# Side-chain swaps in a minibinder for an OmpR family regulator

The target is a DNA-binding response regulator of the OmpR family, from Sphingobacteriaceae.

Target sequence: MKKRILIVDDDLSILKLLNFILAKDYEIIVRNNGIDAFSWLEDGNIPDLIISDLQMPYFDGQSFIKNVKISGLFRDIPIIMLSAAHDLDEQVSKMPFQVDAYMPKPFNPTSLKTAILQVINIYAAATSN

Starting binder: MSEEEKEELFRELEKLLEFFFDRQLKEKVKRSGLNKKEQRKTRKVYRKWFKAFEKVLREYINQ

Predicted structure:
């Protein structure tokens, strides 16, 4: 049974590209804003991984990720963050939450696939105990 | 998949990739208020990343 990945990004082209390169190995759920993404979680859907853009209009990715991290139901879902922000390492160090991985946009898709595998395997080992 | 089918798929994915990188570049210029010199440097970096992403798409299609 394929692991489920929720991908949240307001850029429809990257959602289509990520779905193409990942859907052979994963069940991909895409949402183009944080409100709809969080609503999907609240409907009782728990993915094995969240990939989220940090900077989205309206309900931005930092707010989305913060809401996931403060939720007792969702806080253990691993998160990979994508960001177009300059000085990404510095900005991450200042965030009031931690994510399991982060990388710049545009990103190397091989690096993203490797990060997905590493994060999912670490999380699966921790929860199967 | 035939070589012709692989090339057609690559061209479709390349168009999506061009659209993604174009949007990312425009957003970077807009958010940062880059002057012409900075825009040229940024465009050069983004073209380099685009080529790297394109290479990965070709490798994926040929698997």
């Amino acid at each position: 049974m394929k692991k489920r990945i929720l991908i949240v990004d307001d850029d429809l082209s990257i959602l289509k590209l990520l779905n193409f390169i990942l859907a052979k190995d994963y069940e991909i759920i895409v949402r183009n804003n944080g409100i709809d993404a969080f609503s999907w979680l609240e409907d009782g859907n728990i993915p094995d991984l969240i990939i989220s853009d940090l900077q989205m209009p309206y309900f931005d990715g930092q707010s989305f990720i913060k809401n996931v991290k403060i939720s007792g139901l969702f806080r253990d879902i691993p998160i990979i963050m994508l960001s177009a922000a300059h000085d990404l390492d510095e900005q991450v160090s200042k965030m009031p939450f931690q994510v399991d991985a982060y990388m710049p946009k545009p990103f190397n898709p091989t690096s993203l696939k490797t990060a997905i595998l590493q994060v999912i395997n670490i999380y699966a080992a921790a929860t199967s105990n | 998949m035939s070589e012709e089918e692989k090339e057609e798929l690559f061209r479709e994915l390349e168009k999506l990739l061009e659209f993604f990188f174009d949007r990312q570049l425009k957003e970077k210029v807009k958010r940062s208020g880059l002057n012409k010199k900075e825009q040229r440097k940024t465009r050069k970096v983004y073209r380099k990343w685009f080529k790297a992403f394109e290479k990965v798409l070709r490798e994926y299609i040929n698997q």

All structures, and all verdicts on whether a swap strengthens, weakens or maintains binding, come from computation rather than measurement.

## Trial 1: L13R

With L13R in its first helix, the binder is predicted to bind more weakly than the starting design, which remains the baseline. The leucine rests against target L17 and F20. The variant cannot be placed reliably, but a charged group probably suits this hydrophobic patch poorly.

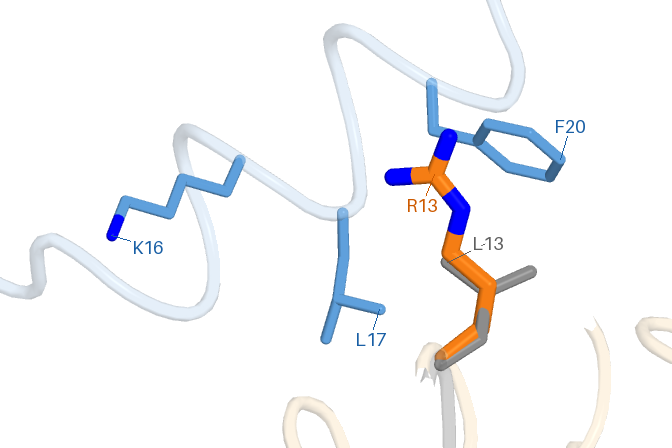
L13R overlaid on the earlier pose, with the old side chain in gray, the new one in orange, and target K16, L17 and F20 in blue. These views use one predicted model apiece and draw its polar contacts as dashes; the text goes by what most predictions agree on, which may be fewer bonds.

## Trial 2: F21L

The first-helix swap F21L makes binding less likely, by the model. The phenylalanine lies against target P106. Aromatic rings often stack well on proline, and leucine may lose that fit, though the variant's placement is uncertain.

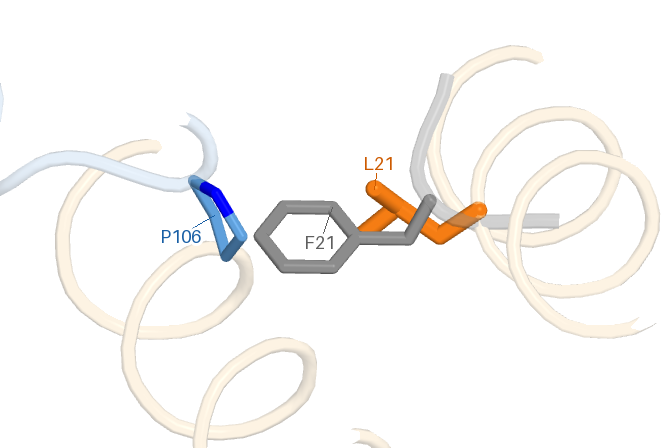
F21L beside target P106.

## Trial 3: Q24R and V56A

Together, Q24R and V56A are predicted to weaken binding. Binder Q24, in the first helix, grazes target D11, A84 and K105, while V56, in the second, sits on target P109. Alanine may cover the proline less well, but without a dependable structure or separate variants, neither swap can be blamed.

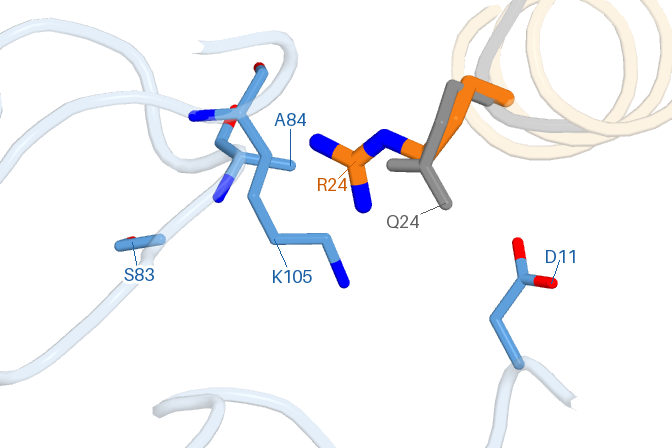
Q24R overlaid on the earlier pose, near target D11, A84 and K105.

## Trial 4: K28L

The K28L variant is less likely to bind, by the model. The first-helix lysine only brushes target A84 and H86, and the variant has no trustworthy placement, so the contacts leave this loss unexplained.

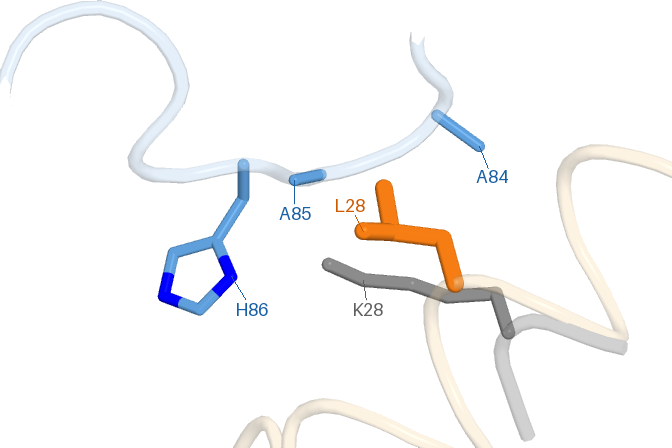
K28L near target A84, A85 and H86.

## Trial 5: F53M

Weaker binding is predicted for F53M, in the second helix. The phenylalanine nestles against target F107 and P109. Where methionine settles is unclear, but a flexible chain may fill this space less well than a flat ring.

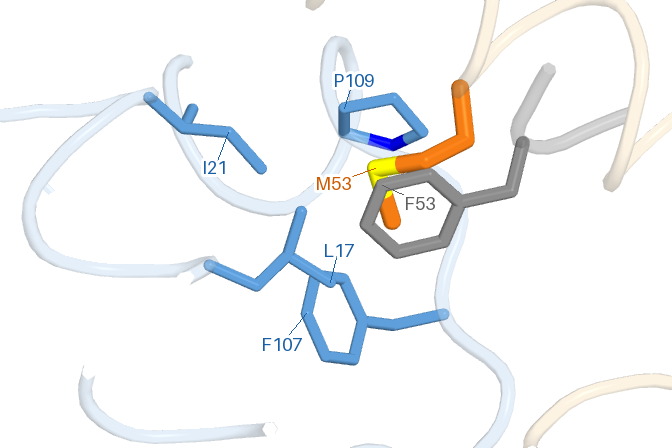
F53M among target L17, I21, F107 and P109.

## Trial 6: Y60R

With Y60R, late in the second helix, the design is predicted to bind far more tightly and becomes the baseline. Tyrosine hydrogen-bonds to the backbone of target F20 and touches target F20, I21 and K24. Arginine keeps all of this except the I21 contact.

Elsewhere, binder V56 now reaches target I21, and binder Q24 meets target P106. Since both side chains make the hydrogen bond, that alone cannot explain the gain. The slimmer arginine may let the helices seat better while preserving it.

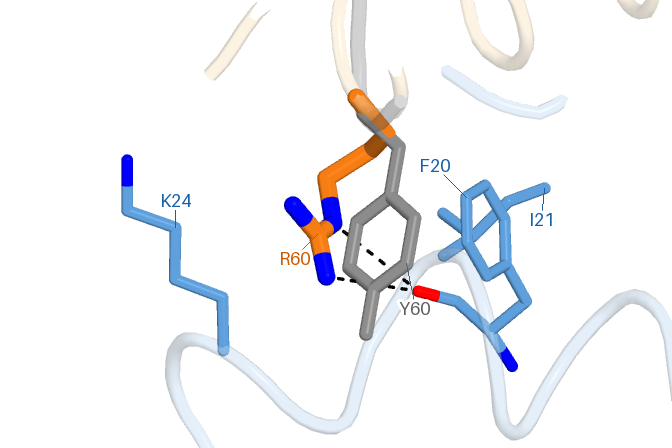
Y60R with target F20, I21 and K24, the old binder overlaid on the new pose.

## Trial 7: F19K

F19K, in the first helix, is predicted to tighten binding and joins Y60R in the baseline. Both side chains only skim target S13, so direct contacts offer no explanation. Lysine may suit an exposed position better, or complement the nearby negative charge of target D11.

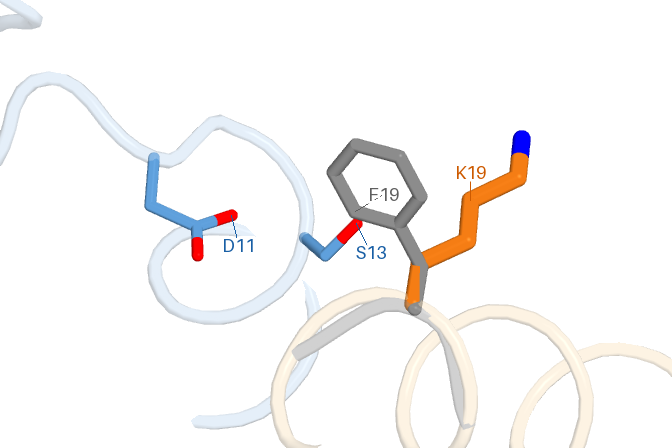
F19K near target D11 and S13.

## Trial 8: R60I and Q63Y

Pairing R60I with Q63Y makes the design far less likely to bind, by the model. Isoleucine touches target F20 and I21, but gives up the backbone hydrogen bond and the contact with target K24. At the binder's tip, either residue at position 63 leans on that lysine. This suggests position 60 as the cause, though the pair does not isolate it.

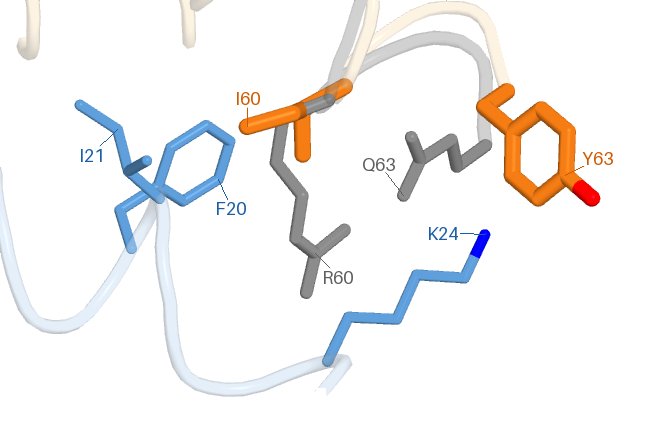
R60I and Q63Y with target F20, I21 and K24.

## Trial 9: K28Y

A binder carrying K28Y is predicted to bind more weakly. Tyrosine presses against target H86, which lysine scarcely reaches, so added contact is no guarantee of improvement. With leucine also disfavored here, lysine's charge or its tolerance of water may be what matters.

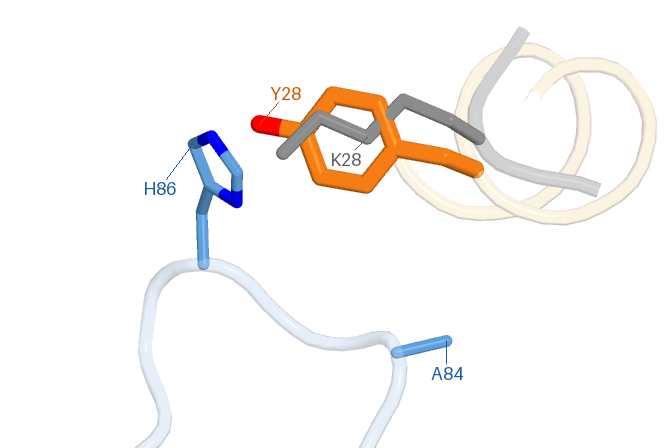
K28Y beside target A84 and H86.

## Trial 10: I61F

Far weaker binding is predicted for I61F, near the end of the second helix. Either side chain contacts target F20, but in the variant binder L9 loses its hold on that ring. The bulkier phenylalanine may disturb the cluster of binder residues around it.

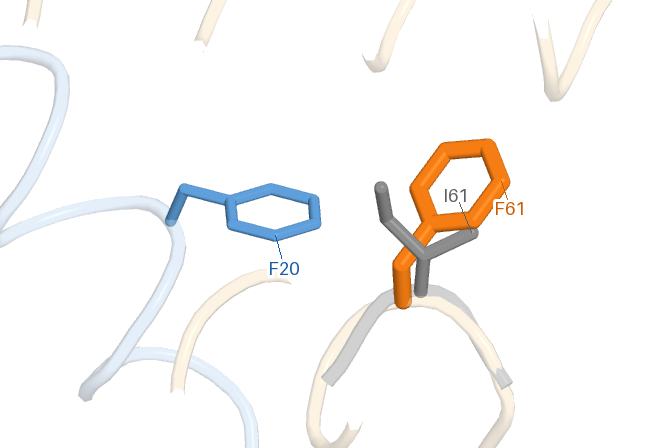
I61F beside target F20.

## Trial 11: V56S and R60M

By the model, V56S with R60M is far less likely to bind. Valine covers target I21 and P109, whereas serine merely grazes P109. Methionine meets target F20 and I21 but cannot supply arginine's hydrogen bond.

The first helix loosens too: binder L9, L13 and Q24 lose contact with target F20, L17 and P106, respectively. Either swap, or both, could be responsible.

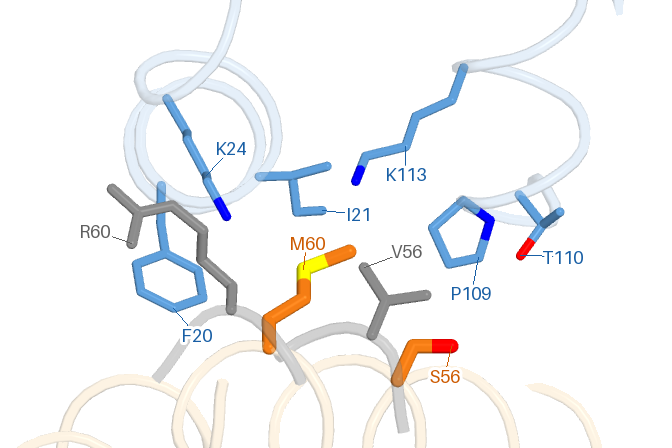
V56S and R60M with target F20, I21, K24 and P109.

## Trial 12: L13S and E27A

The first-helix swaps L13S and E27A together lower predicted binding. Serine hardly reaches target L17 and F20, where leucine fits snugly, and alanine drops a faint contact with target A84. Binder R60 picks up target I21. The result is consistent with position 13 needing a hydrophobic side chain, although E27A may contribute.

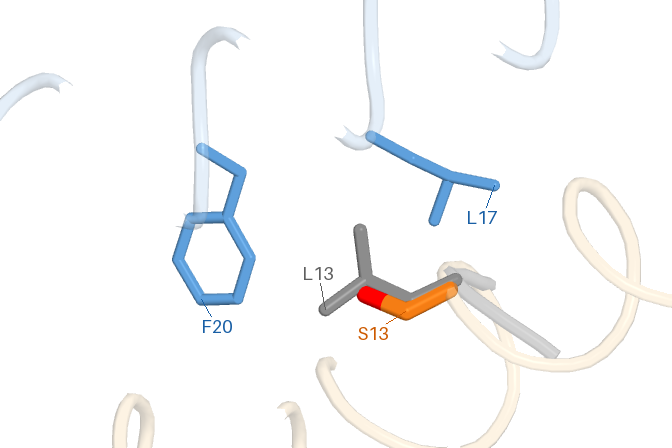
L13S beside target L17 and F20.

## Trial 13: A52L

A52L, in the second helix, leaves predicted binding about the same and is not kept. Alanine lightly touches target N108 and P109, while leucine brushes only N108. Binder F53 gains contact with target L17, with no evident net benefit.

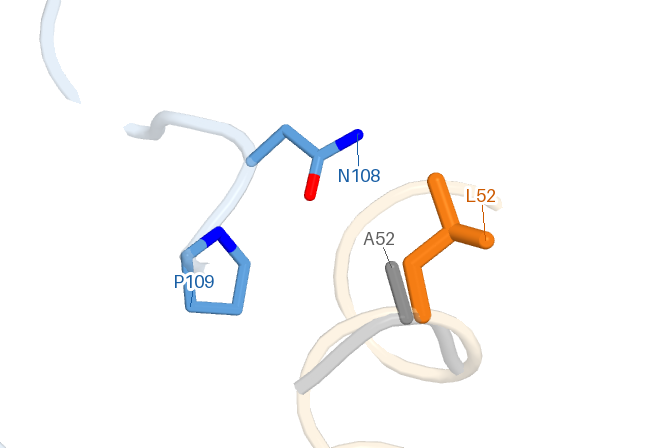
A52L near target N108 and P109.

## Trial 14: F20W

With F20W in its first helix, the binder is about as likely to bind, by the model, so the baseline stands. Tryptophan retains phenylalanine's contacts with target I14, K105 and P106 and adds target D11 and F107. Meanwhile, binder Q24 loses target K105. The site appears to accept either aromatic ring, perhaps because the gains and the loss cancel.

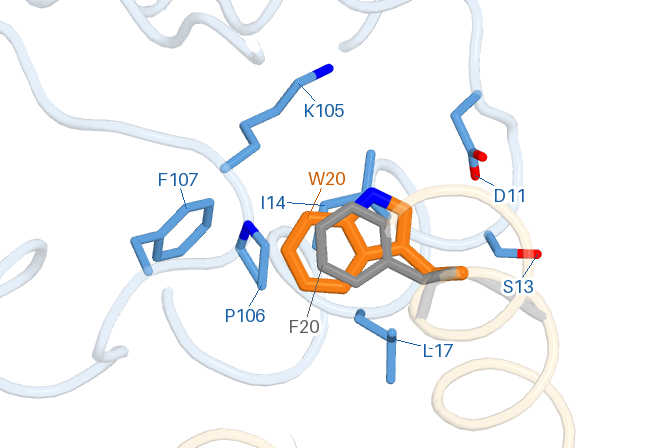
Binder F20W among target D11, I14, K105, P106 and F107.

## Trial 15: R60E

Reversing the charge with R60E is predicted to weaken binding. Glutamate forms a salt bridge with target K113 and touches target F20 and I21, but forfeits the backbone hydrogen bond and the target K24 contact. Binder W49 also loses target P106, while binder F53 gains target L17. A carboxylate cannot donate a hydrogen bond to a backbone carbonyl, and the new salt bridge apparently does not compensate.

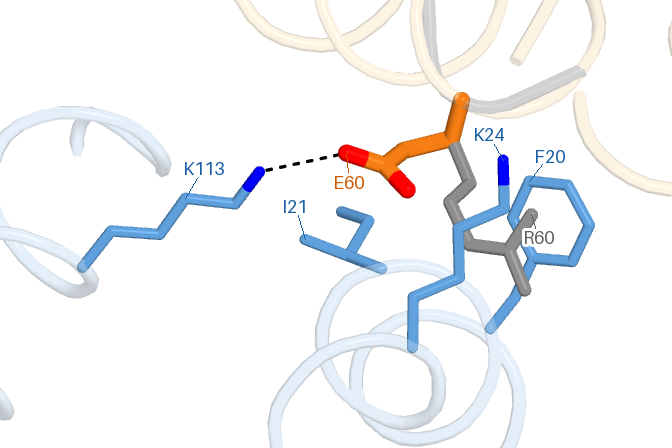
R60E with target F20, I21, K24 and K113.

## Trial 16: R31Q

Predicted binding is essentially unchanged by R31Q, which is not carried forward. Late in the first helix, the baseline's arginine skirts target Q55, A84, A85 and H86, and glutamine skirts all but H86. Such glancing contacts probably contribute little.

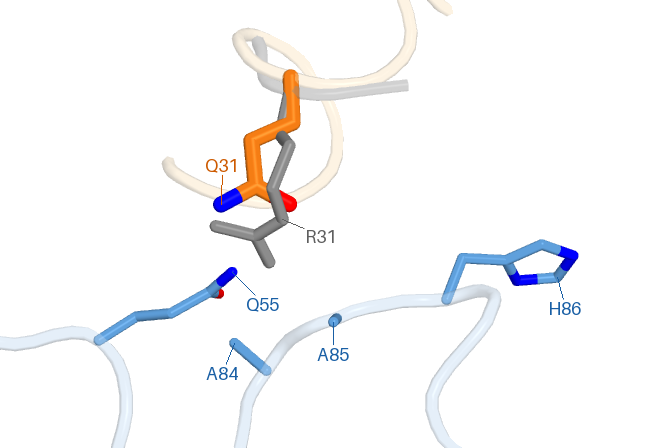
R31Q near target Q55, A84, A85 and H86.

## Trial 17: S32E and W49L

The design with S32E and W49L is predicted to bind more tightly and becomes the baseline. In the first helix, position 32 stays just in reach of target H86. In the second, leucine keeps tryptophan's contacts with target P106 and N108, and nearby binder A52 now settles onto target P109.

A smaller residue at position 49 may let the helix approach this loop, while glutamate generally favors helices more than serine does. Neither swap is tested alone, so the credit belongs to the pair.

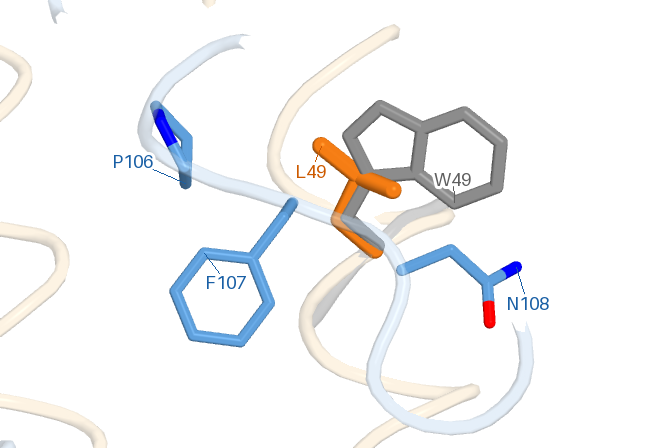
W49L beside target P106, F107 and N108.

## Trial 18: K19R and R23K

Combining K19R and R23K in the first helix leaves binding about as likely, by the model, and the baseline is retained. Position 19 still just brushes target S13. Binder R23 forms salt bridges with target D10 and D11, whereas lysine pairs only with D10. One bridge may suffice, unless K19R offsets a loss.

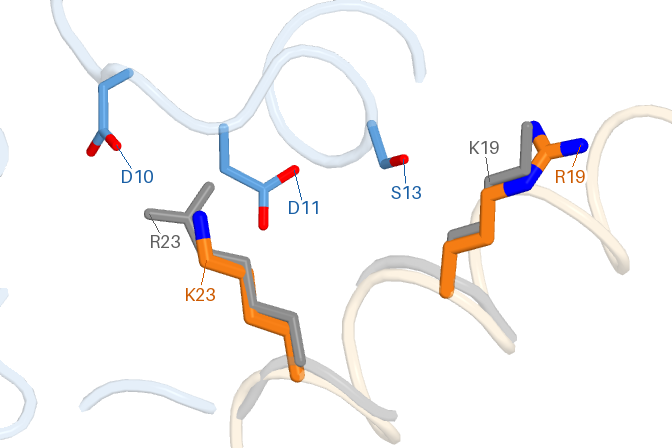
K19R and R23K near target D10, D11 and S13.

## Trial 19: A52H

A52H makes no appreciable difference to predicted binding and is set aside. Alanine rests on target P109, while histidine lies against target N108 instead, apparently an even trade.

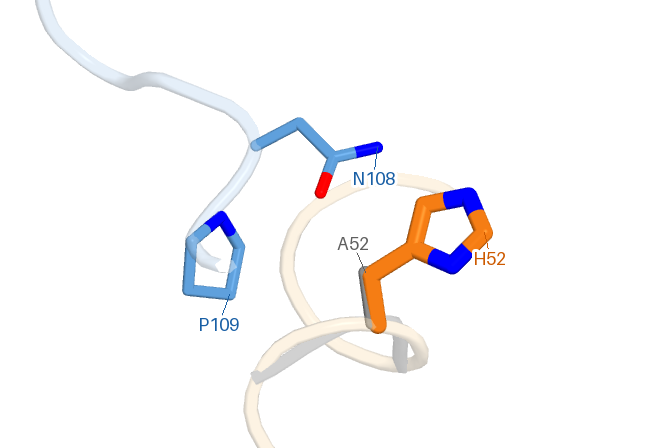
A52H beside target N108 and P109.

## The best design

The top-ranked variant carries F19K, S32E, W49L and Y60R. It is predicted to bind far more tightly than the starting design, and its interface is modelled with confidence.

Final binder: MSEEEKEELFRELEKLLEKFFDRQLKEKVKREGLNKKEQRKTRKVYRKLFKAFEKVLRERINQ

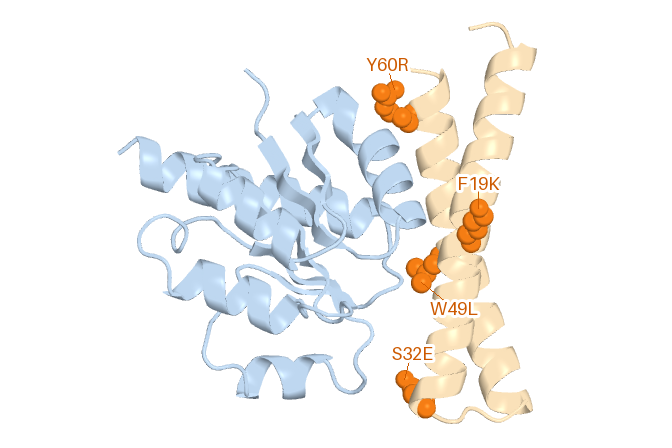
The final complex, with the target in pale blue, the binder in pale orange and side chains that differ from the start as orange spheres.

## What this target wants from a binder

The predictions favor hydrophobic cover for target L17, F20 and I21, supplied by binder L9, L13, L16, L17, V56, L57 and I61. Beside this patch, they prefer arginine at binder position 60, hydrogen-bonded to the backbone of target F20.

Along target K105 to P109, they favor aromatic rings at binder positions 20, 21 and 53, with either phenylalanine or tryptophan at 20. Leucine at 49 is favored in combination with glutamate at 32. On the polar edge, a positive residue at binder position 23 pairs with the target's D10 and D11 patch, and lysine does well at 19 and 28. Binder positions 31 and 52 tolerate the alternatives tried.

The predictions argue against charged or small polar residues in the hydrophobic patch, losing the rings at binder positions 21 or 53, a bulky ring at 61, hydrophobic residues at 28, and replacing R60.